Engineer: The surface our binder covers on alkyl hydroperoxide reductase C is one face of a helix and the loops beside it. The binder is a 94-residue miniprotein.

Target sequence: MNFVGHEIEDFKVNAYQDGETKEVTKADVLGKWSIFFFYPADFSFVCPTELEALQDEYENFKQADAEIYSVSEDTEFVHKAWAEASEKIGKIKYHMLADPAGKLARMFDVLDEDAGQAYRGVFIVDPDGKIQSYTINNMGIGRSAAEILRTLQAAQFVREHGDRVCPANWKPGQDSIKPSLDLVGKL

Starting binder: GRYEYLVLAPPVDAGDGTVVIVRVATLLRDGRMVRRRVRDARVRPEEVEAQLRPLLEESLERFKAEVAPLVDDDEPVTPIEIEVGGRPYVVVYN

Folding the sequences together gives this model.
Amino acid sequence: MNFVGHEIEDFKVNAYQDGETKEVTKADVLGKWSIFFFYPADFSFVCPTELEALQDEYENFKQADAEIYSVSEDTEFVHKAWAEASEKIGKIKYHMLADPAGKLARMFDVLDEDAGQAYRGVFIVDPDGKIQSYTINNMGIGRSAAEILRTLQAAQFVREHGDRVCPANWKPGQDSIKPSLDLVGKL
Amino acid sequence: GRYEYLVLAPPVDAGDGTVVIVRVATLLRDGRMVRRRVRDARVRPEEVEAQLRPLLEESLERFKAEVAPLVDDDEPVTPIEIEVGGRPYVVVYN
């Protein structure tokens, strides 16, 4: 299934953030750019390295006016326990969503039903709730927080400049392309 | 190899005057997670010790008997005993 351009469905889940448990809904997500960062499990091997890397980029995502929502099938109390037990996880300031009913993981088609855990999916969602870009990695393949940020910023640029596109390896501040037939074969 | 490990995290405040005991049981086969079960138990603060102590003792005995022999010497996964409020907990991760 191709999710690009599709609007996320309604949802209501519990979450952990910076010592507090709370509820997060689609209404909280709309109006801002969002990164949904799925990972297999709390108290695990690869996930701490990725979640820490995502936290290391947190200020850059915040400056880009984007919210980060990590998602696993664990409860919000497992999230809280992990953050209290692990120094690295305890530094996380973004939202850690709890998806024990599998609602979010099924919505984004990243649930491994046999194992009861999510594949490593990342979904960039615009302020209208529409998916702009995504990746899904197998369980052993960690993701790059810097590449997620770069892709987010490219999606933001394209939304703001409807007549332009970002070429390969584009980063903020580099030239973009205004498509025209005059350019065909010349780039 | 097949083995199961249990994470008994320090009890967490639920925000309503109760405490949650977090239990995560994970079954691995050939290094892959094949089953995971999360069980939260909401309890009164005064009941935590009575409910947690037997689980902690069982978890340590199971780790010694069933998990420690299966851990790869080249990539060790060391059990970490965490003491919170004077009580030990076992966490297995890297």

How do they meet?

Analyst: The binder lays a sheet across that surface. Its Val12, Ala14, Val20, Val22, Val24 and Val38 cover a hydrophobic patch formed by the target's Phe77, Val78 and Ala81. On the binder's third strand, Arg36 forms a salt bridge with target Asp74, and Asp40 hydrogen-bonds to target Thr75. Every structure here, and every gain, loss or tie, is computed rather than measured.

Engineer: What does M33S/R36W do on the third strand?

Analyst: Predicted binding is weaker. Met33 lies against the target's Ala41 and Gln117, whereas serine finds no steady partner. Trp36 touches target Ala41, Phe43 and Ser44, but gives up arginine's salt bridge and its hydrogen bond to the target's Asp42 backbone. The pose shifts too. Either substitution could be responsible, and we keep the starting binder.

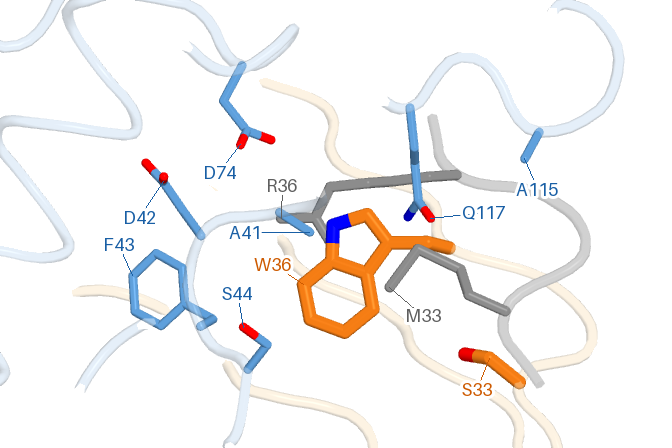
R36W and M33S, with old side chains gray, new ones orange and target residues blue, including Ala41, Phe43, Asp74 and Gln117. Here and below, any dashes link polar atoms that lie close in one sampled model; only those that persist from model to model count as bonds in the text.

Engineer: And R36H/V43L, on the same strand?

Analyst: This design outperforms the start in silico and becomes the current lead. His36 loses the salt bridge but keeps the contact with target Ala41 and the bond to the Asp42 backbone, and adds target Phe43. A compact ring that can hydrogen-bond may suit this loop. The binder's residue 43 has no steady target contact as valine or leucine, though we cannot divide the credit. Elsewhere, binder Arg42 now meets target Phe77.

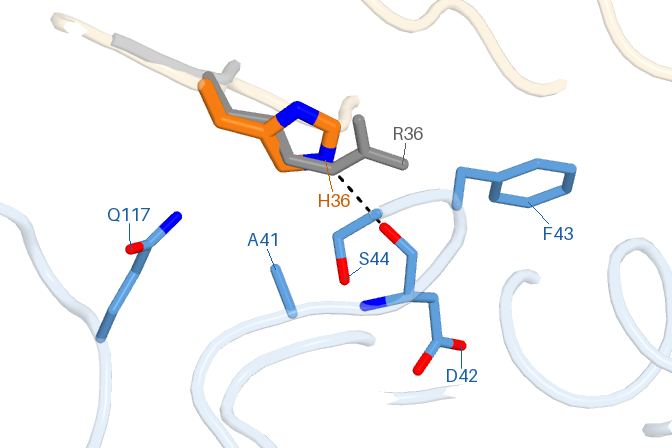
R36H near target Ala41, Asp42 and Phe43, with the old binder overlaid on the new pose.

Engineer: How does E61R, in the binder's helix, compare with that lead?

Analyst: It underperforms in silico. Neither glutamate nor arginine holds a contact with the target, and although binder Glu4 gains one with target Phe45, the contacts do not explain the decline.

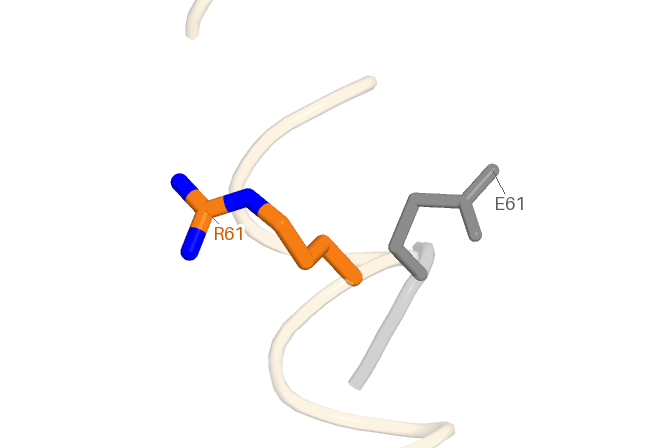
E61R, with the old binder overlaid on the new pose and no target residue near enough to draw.

Engineer: What about V12T on the first strand?

Analyst: Predicted binding is much weaker. In the current lead, Val12 rests against Lys80, Ala81 and Glu84 of the target helix; with threonine, the binder cannot be placed reliably. Threonine has nearly the same shape but swaps a methyl for a hydroxyl, which suggests a cost for burying a polar group here.

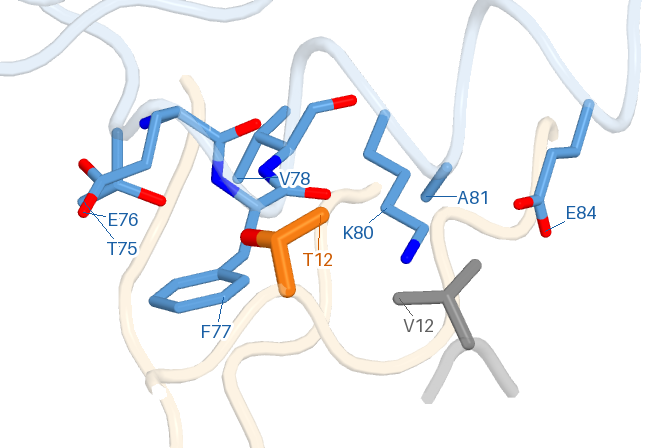
V12T overlaid on the earlier pose, beside target Phe77, Lys80, Ala81 and Glu84.

Engineer: What happens with R42Y on the third strand?

Analyst: The modelled interface deteriorates. Tyrosine touches target Phe77 just as arginine does, so pairing two aromatic rings brings no evident benefit. Arginine's flexibility or charge may matter, but the contacts leave that open.

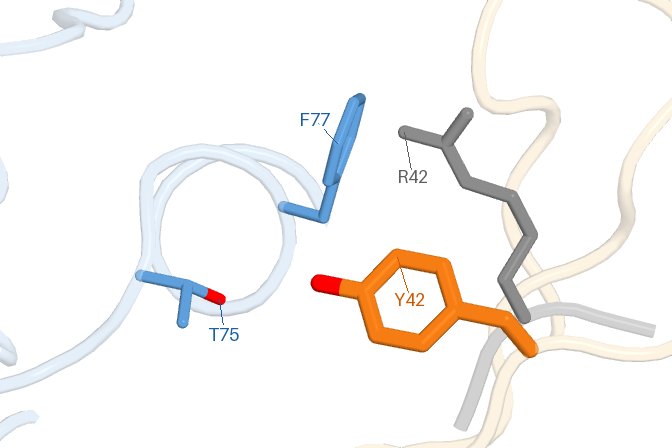
R42Y beside target Thr75 and Phe77.

Engineer: Suppose we combine A14I, in a loop, with H36Q.

Analyst: That design underperforms by a wide margin in silico. In the lead, Ala14 touches target Phe77 and His36 engages the loop from Ala41 to Phe43. The variant has no dependable placement, so its contacts are unknown. Added bulk at 14 or loss of the ring at 36 could be the cause.

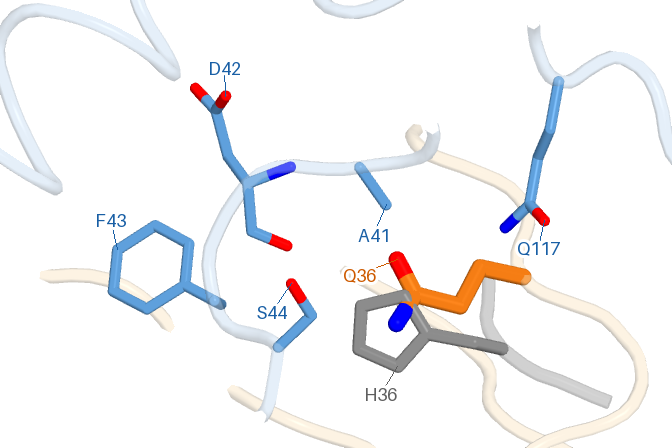
H36Q near target Ala41, Asp42 and Phe43.

Engineer: What does R42V give?

Analyst: Much weaker predicted binding. Arg42 reaches target Phe77, while the valine variant yields no trustworthy arrangement of the complex. Both tyrosine and valine remove a positive charge and a long, flexible chain, so either property may be helping in this lead.

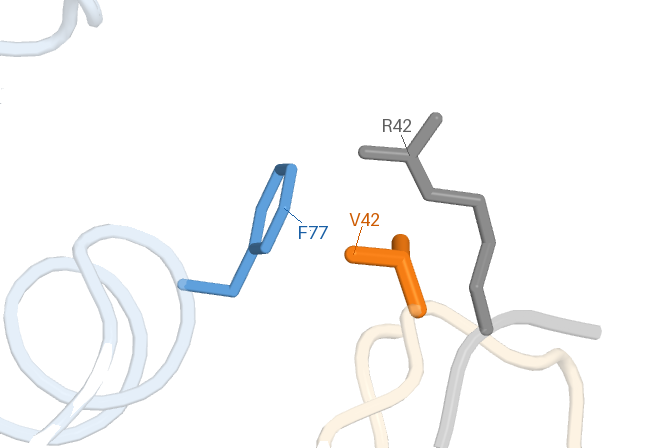
R42V beside target Phe77.

Engineer: How about A9K/D13E, both on the first strand?

Analyst: The modelled interface deteriorates sharply, leaving the binder's position uncertain. In the lead, Ala9 lies against target Phe43, and Asp13 hydrogen-bonds through its backbone to target Lys80. Glutamate could in principle keep a backbone bond, so I suspect the long, charged lysine in a tight hydrophobic spot, but this pair cannot establish that.

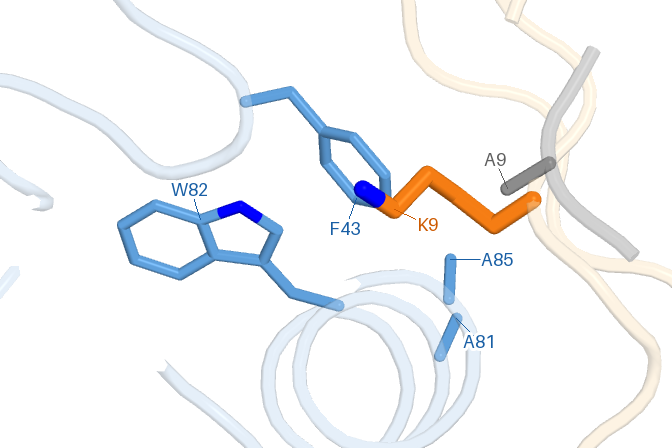
A9K overlaid on the earlier pose, near target Phe43, Ala81, Trp82 and Ala85.

Engineer: And L28R/D40E, on the second and third strands?

Analyst: Predicted binding is weaker than for the current lead. Arg28 touches target Phe45, as leucine does. Glu40 preserves the hydrogen bond to target Thr75, but leans on that threonine instead of Val78. The longer acid may fit less neatly, or the charge beside Phe45 may be unwelcome.

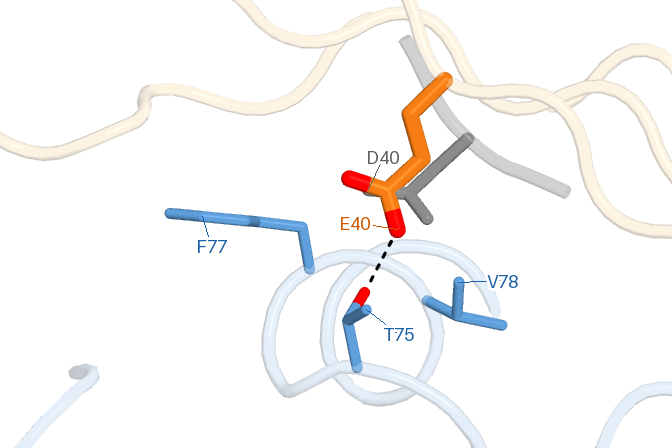
D40E near target Thr75, Phe77 and Val78.

Engineer: What comes of P10A on the first strand?

Analyst: The modelled interface improves, so P10A joins R36H/V43L in the current lead. Pro10 only grazes target Ala85, and alanine has no steady contact, so the effect looks indirect. The pose shifts: binder Val22 moves from target Ala81 to Phe77, Val24 moves from target Phe43 to Val78, and Met33 picks up target Ala41. His36 loses its bond to the Asp42 backbone. Proline restricts the backbone and lacks an amide hydrogen, so replacing it may let the sheet settle better.

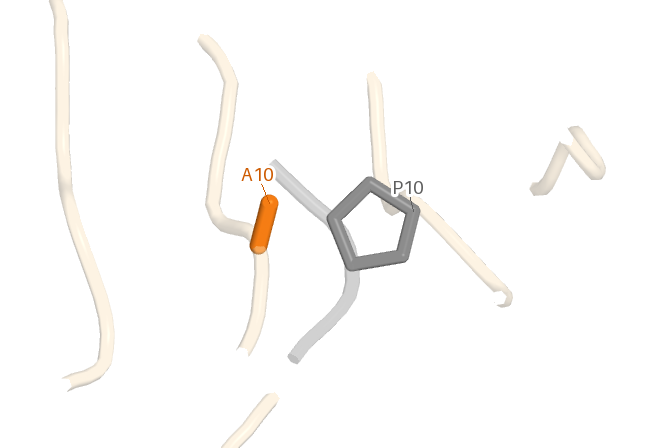
P10A, with the old binder overlaid on the new pose and no target residue within drawing range.

Engineer: Against this lead, what does V84L on the fourth strand do?

Analyst: Predicted binding is essentially unchanged. Val84 rests on target Ala85, and leucine merely brushes it, while binder Arg87 gains a nonpolar contact with target Glu84. The lead keeps its valine.

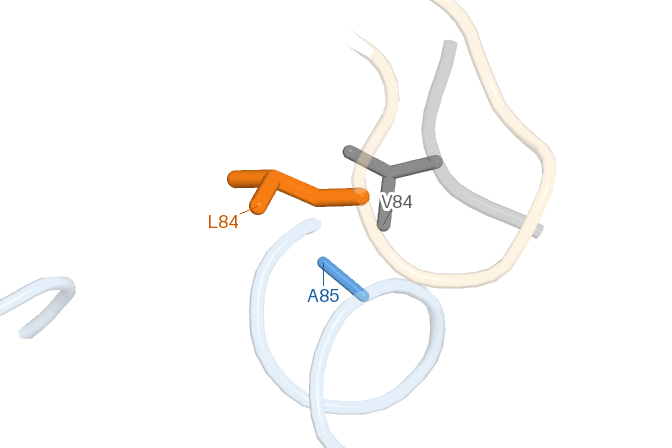
V84L beside target Ala85.

Engineer: And with a second-strand substitution added, as V19T/V84L?

Analyst: It performs about level with the lead in silico. Binder residue 19 has no steady target contact as valine or threonine, and Leu84 sits against target Ala85. The hydroxyl is probably tolerated because it stays out of the interface, unlike the one in V12T. Neither substitution is carried forward.

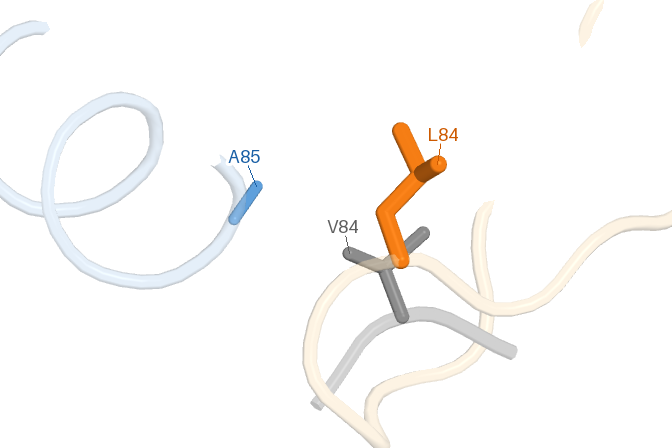
V84L, in the design that also carries V19T, beside target Ala85.

Engineer: What about V12F/V22M, on the first two strands?

Analyst: The design falls far below the lead in silico. Val12 now contacts target Phe77, Lys80 and Ala81, and Val22 contacts Phe77 and Val78. With both enlarged, no convincing bound position emerges. They may hold the sheet off the helix, though their effects cannot be separated.

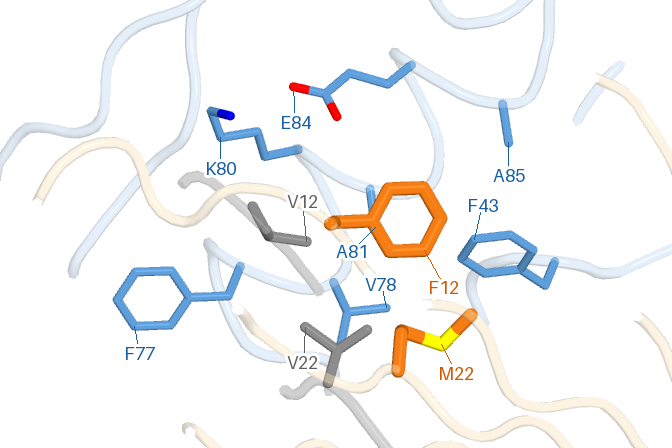
V12F and V22M near target Phe77, Val78, Lys80 and Ala81.

Engineer: How does L6R/V20E fare on those same strands?

Analyst: Predicted binding is far weaker. Leu6 skims target Phe43, and arginine skims Phe45 instead. Glu20 still meets target Phe77, but puts a carboxylate where valine offers a nonpolar surface, a plausible penalty. Binder Val24 also leaves target Val78, and the third strand loses contacts with target Asp114 and Ala115. Arg6 may share the blame.

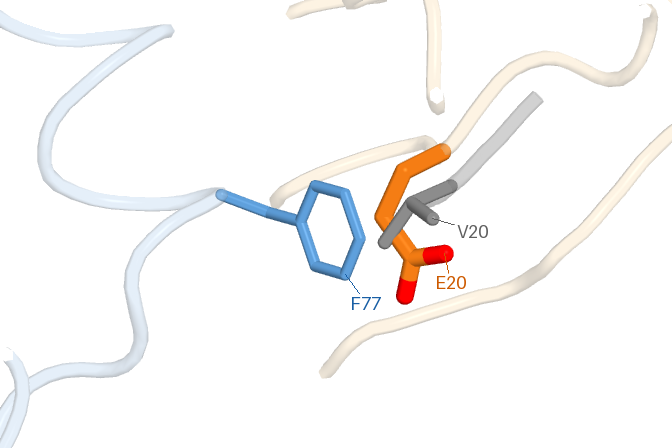
V20E beside target Phe77.

Engineer: And V12W/Y89L, on the first and fifth strands?

Analyst: The modelled interface deteriorates greatly. Trp12 lies farther along the target helix, on Ala81, Glu84 and Ala85, giving up valine's contacts with Phe77 and Lys80. Leu89 loses tyrosine's faint touch on target Ala85. The pose shifts, taking binder Val22 off Phe77 and Val24 off Val78. That is consistent with crowding at 12, although Y89L is not tested alone.

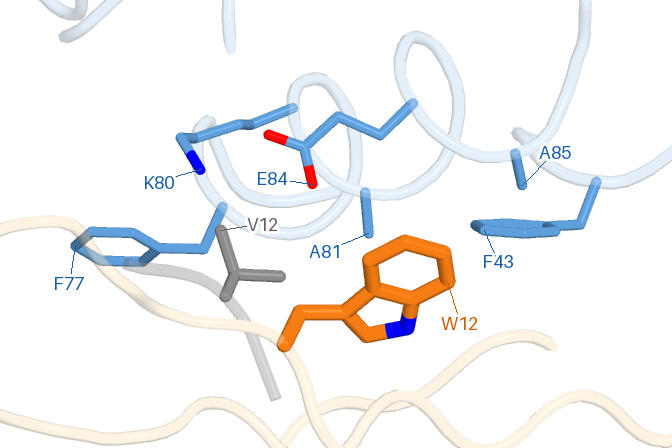
V12W near target Phe77, Lys80, Ala81, Glu84 and Ala85.

Engineer: What does R35V do on the third strand?

Analyst: It underperforms heavily in silico. Arg35 lies against target Asp114, whereas valine touches Ala41. Its neighbours suffer too: His36 loses its backbone pairing with target Ala115, and Arg37 its hydrogen bond to the Asp114 backbone. Arginine's reach, and perhaps its charge near an acid, seems to hold this strand against the target loop.

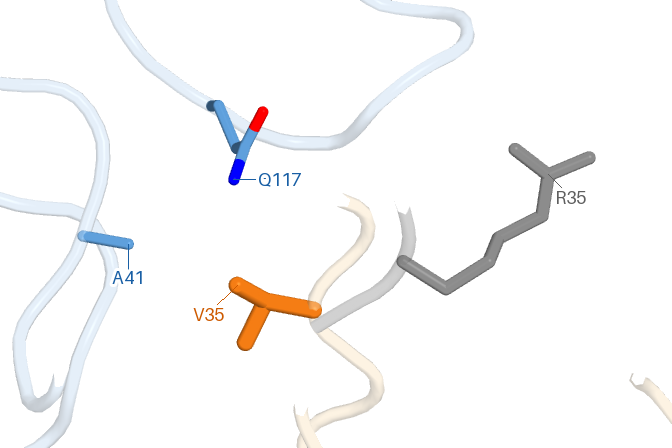
R35V near target Ala41 and Gln117, with the old binder overlaid on the new pose.

Engineer: What about A14I by itself?

Analyst: Predicted binding is much weaker. Isoleucine still touches target Phe77, but binder Val24 moves from Val78 to Phe43, and Arg35 and His36 let go of target Asp114 and Ala115. The extra bulk probably nudges the sheet out of place. It could also explain the A14I/H36Q result, so the effect of Gln36 remains unknown.

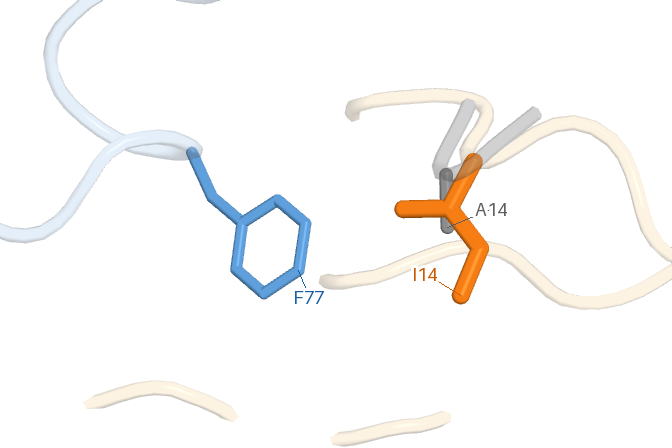
A14I beside target Phe77.

Engineer: And V12A?

Analyst: The modelled interface deteriorates severely. Valine fills the space by target Phe77, Lys80 and Ala81, and with alanine the complex has no well-defined geometry. Since the smaller, the more polar and the larger replacements all accompany large losses, I infer that this spot needs both valine's size and its hydrophobicity.

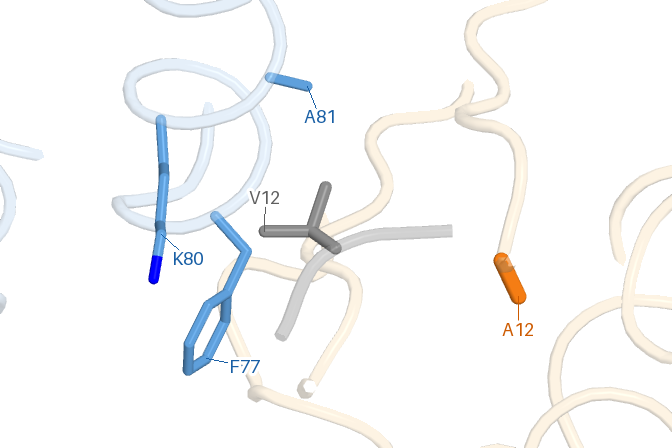
V12A overlaid on the earlier pose, beside target Phe77, Lys80 and Ala81.

Engineer: Which design is best overall?

Analyst: The one carrying P10A/R36H/V43L. It far outperforms the start in silico, and its interface is predicted with confidence.

Its sequence is: GRYEYLVLAAPVDAGDGTVVIVRVATLLRDGRMVRHRVRDARLRPEEVEAQLRPLLEESLERFKAEVAPLVDDDEPVTPIEIEVGGRPYVVVYN

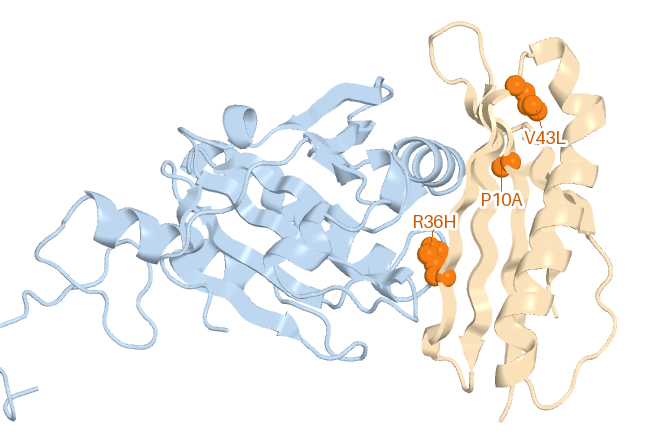
The final complex, with the target pale blue, the binder pale orange and side chains that differ from the start as orange spheres.

Engineer: So what does this target want from a binder?

Analyst: The predictions favor a close-fitting, nonpolar sheet over the target's Phe77, Val78 and Ala81. On the binder, that means valine at 12, a small alanine at 14, and valines at 20, 22, 24 and 38, with Leu8 against target Phe43. Alanine is preferred to proline at 10, apparently for how it seats the sheet.

Beside that patch, they favor polar contacts from the third strand. Arg35 lies against target Asp114, His36 hydrogen-bonds to Asp74 and the Ala115 backbone, Arg37 to the Asp114 and Ala115 backbone, and Asp40 to Thr75. Binder Met33 covers target Ala41 and Gln117, while Arg87 forms a salt bridge with target Glu84. Binder positions 19 and 84 tolerate the conservative substitutions tried.

The predictions argue against resizing Val12 or making it polar, enlarging Ala14, and replacing Arg35 with valine. They also favor keeping Arg42, though it has no steady contact in the final model. Less certainly, since the evidence comes from paired substitutions, they discourage charged side chains against the target's Phe43 and Phe77 at binder positions 9 and 20.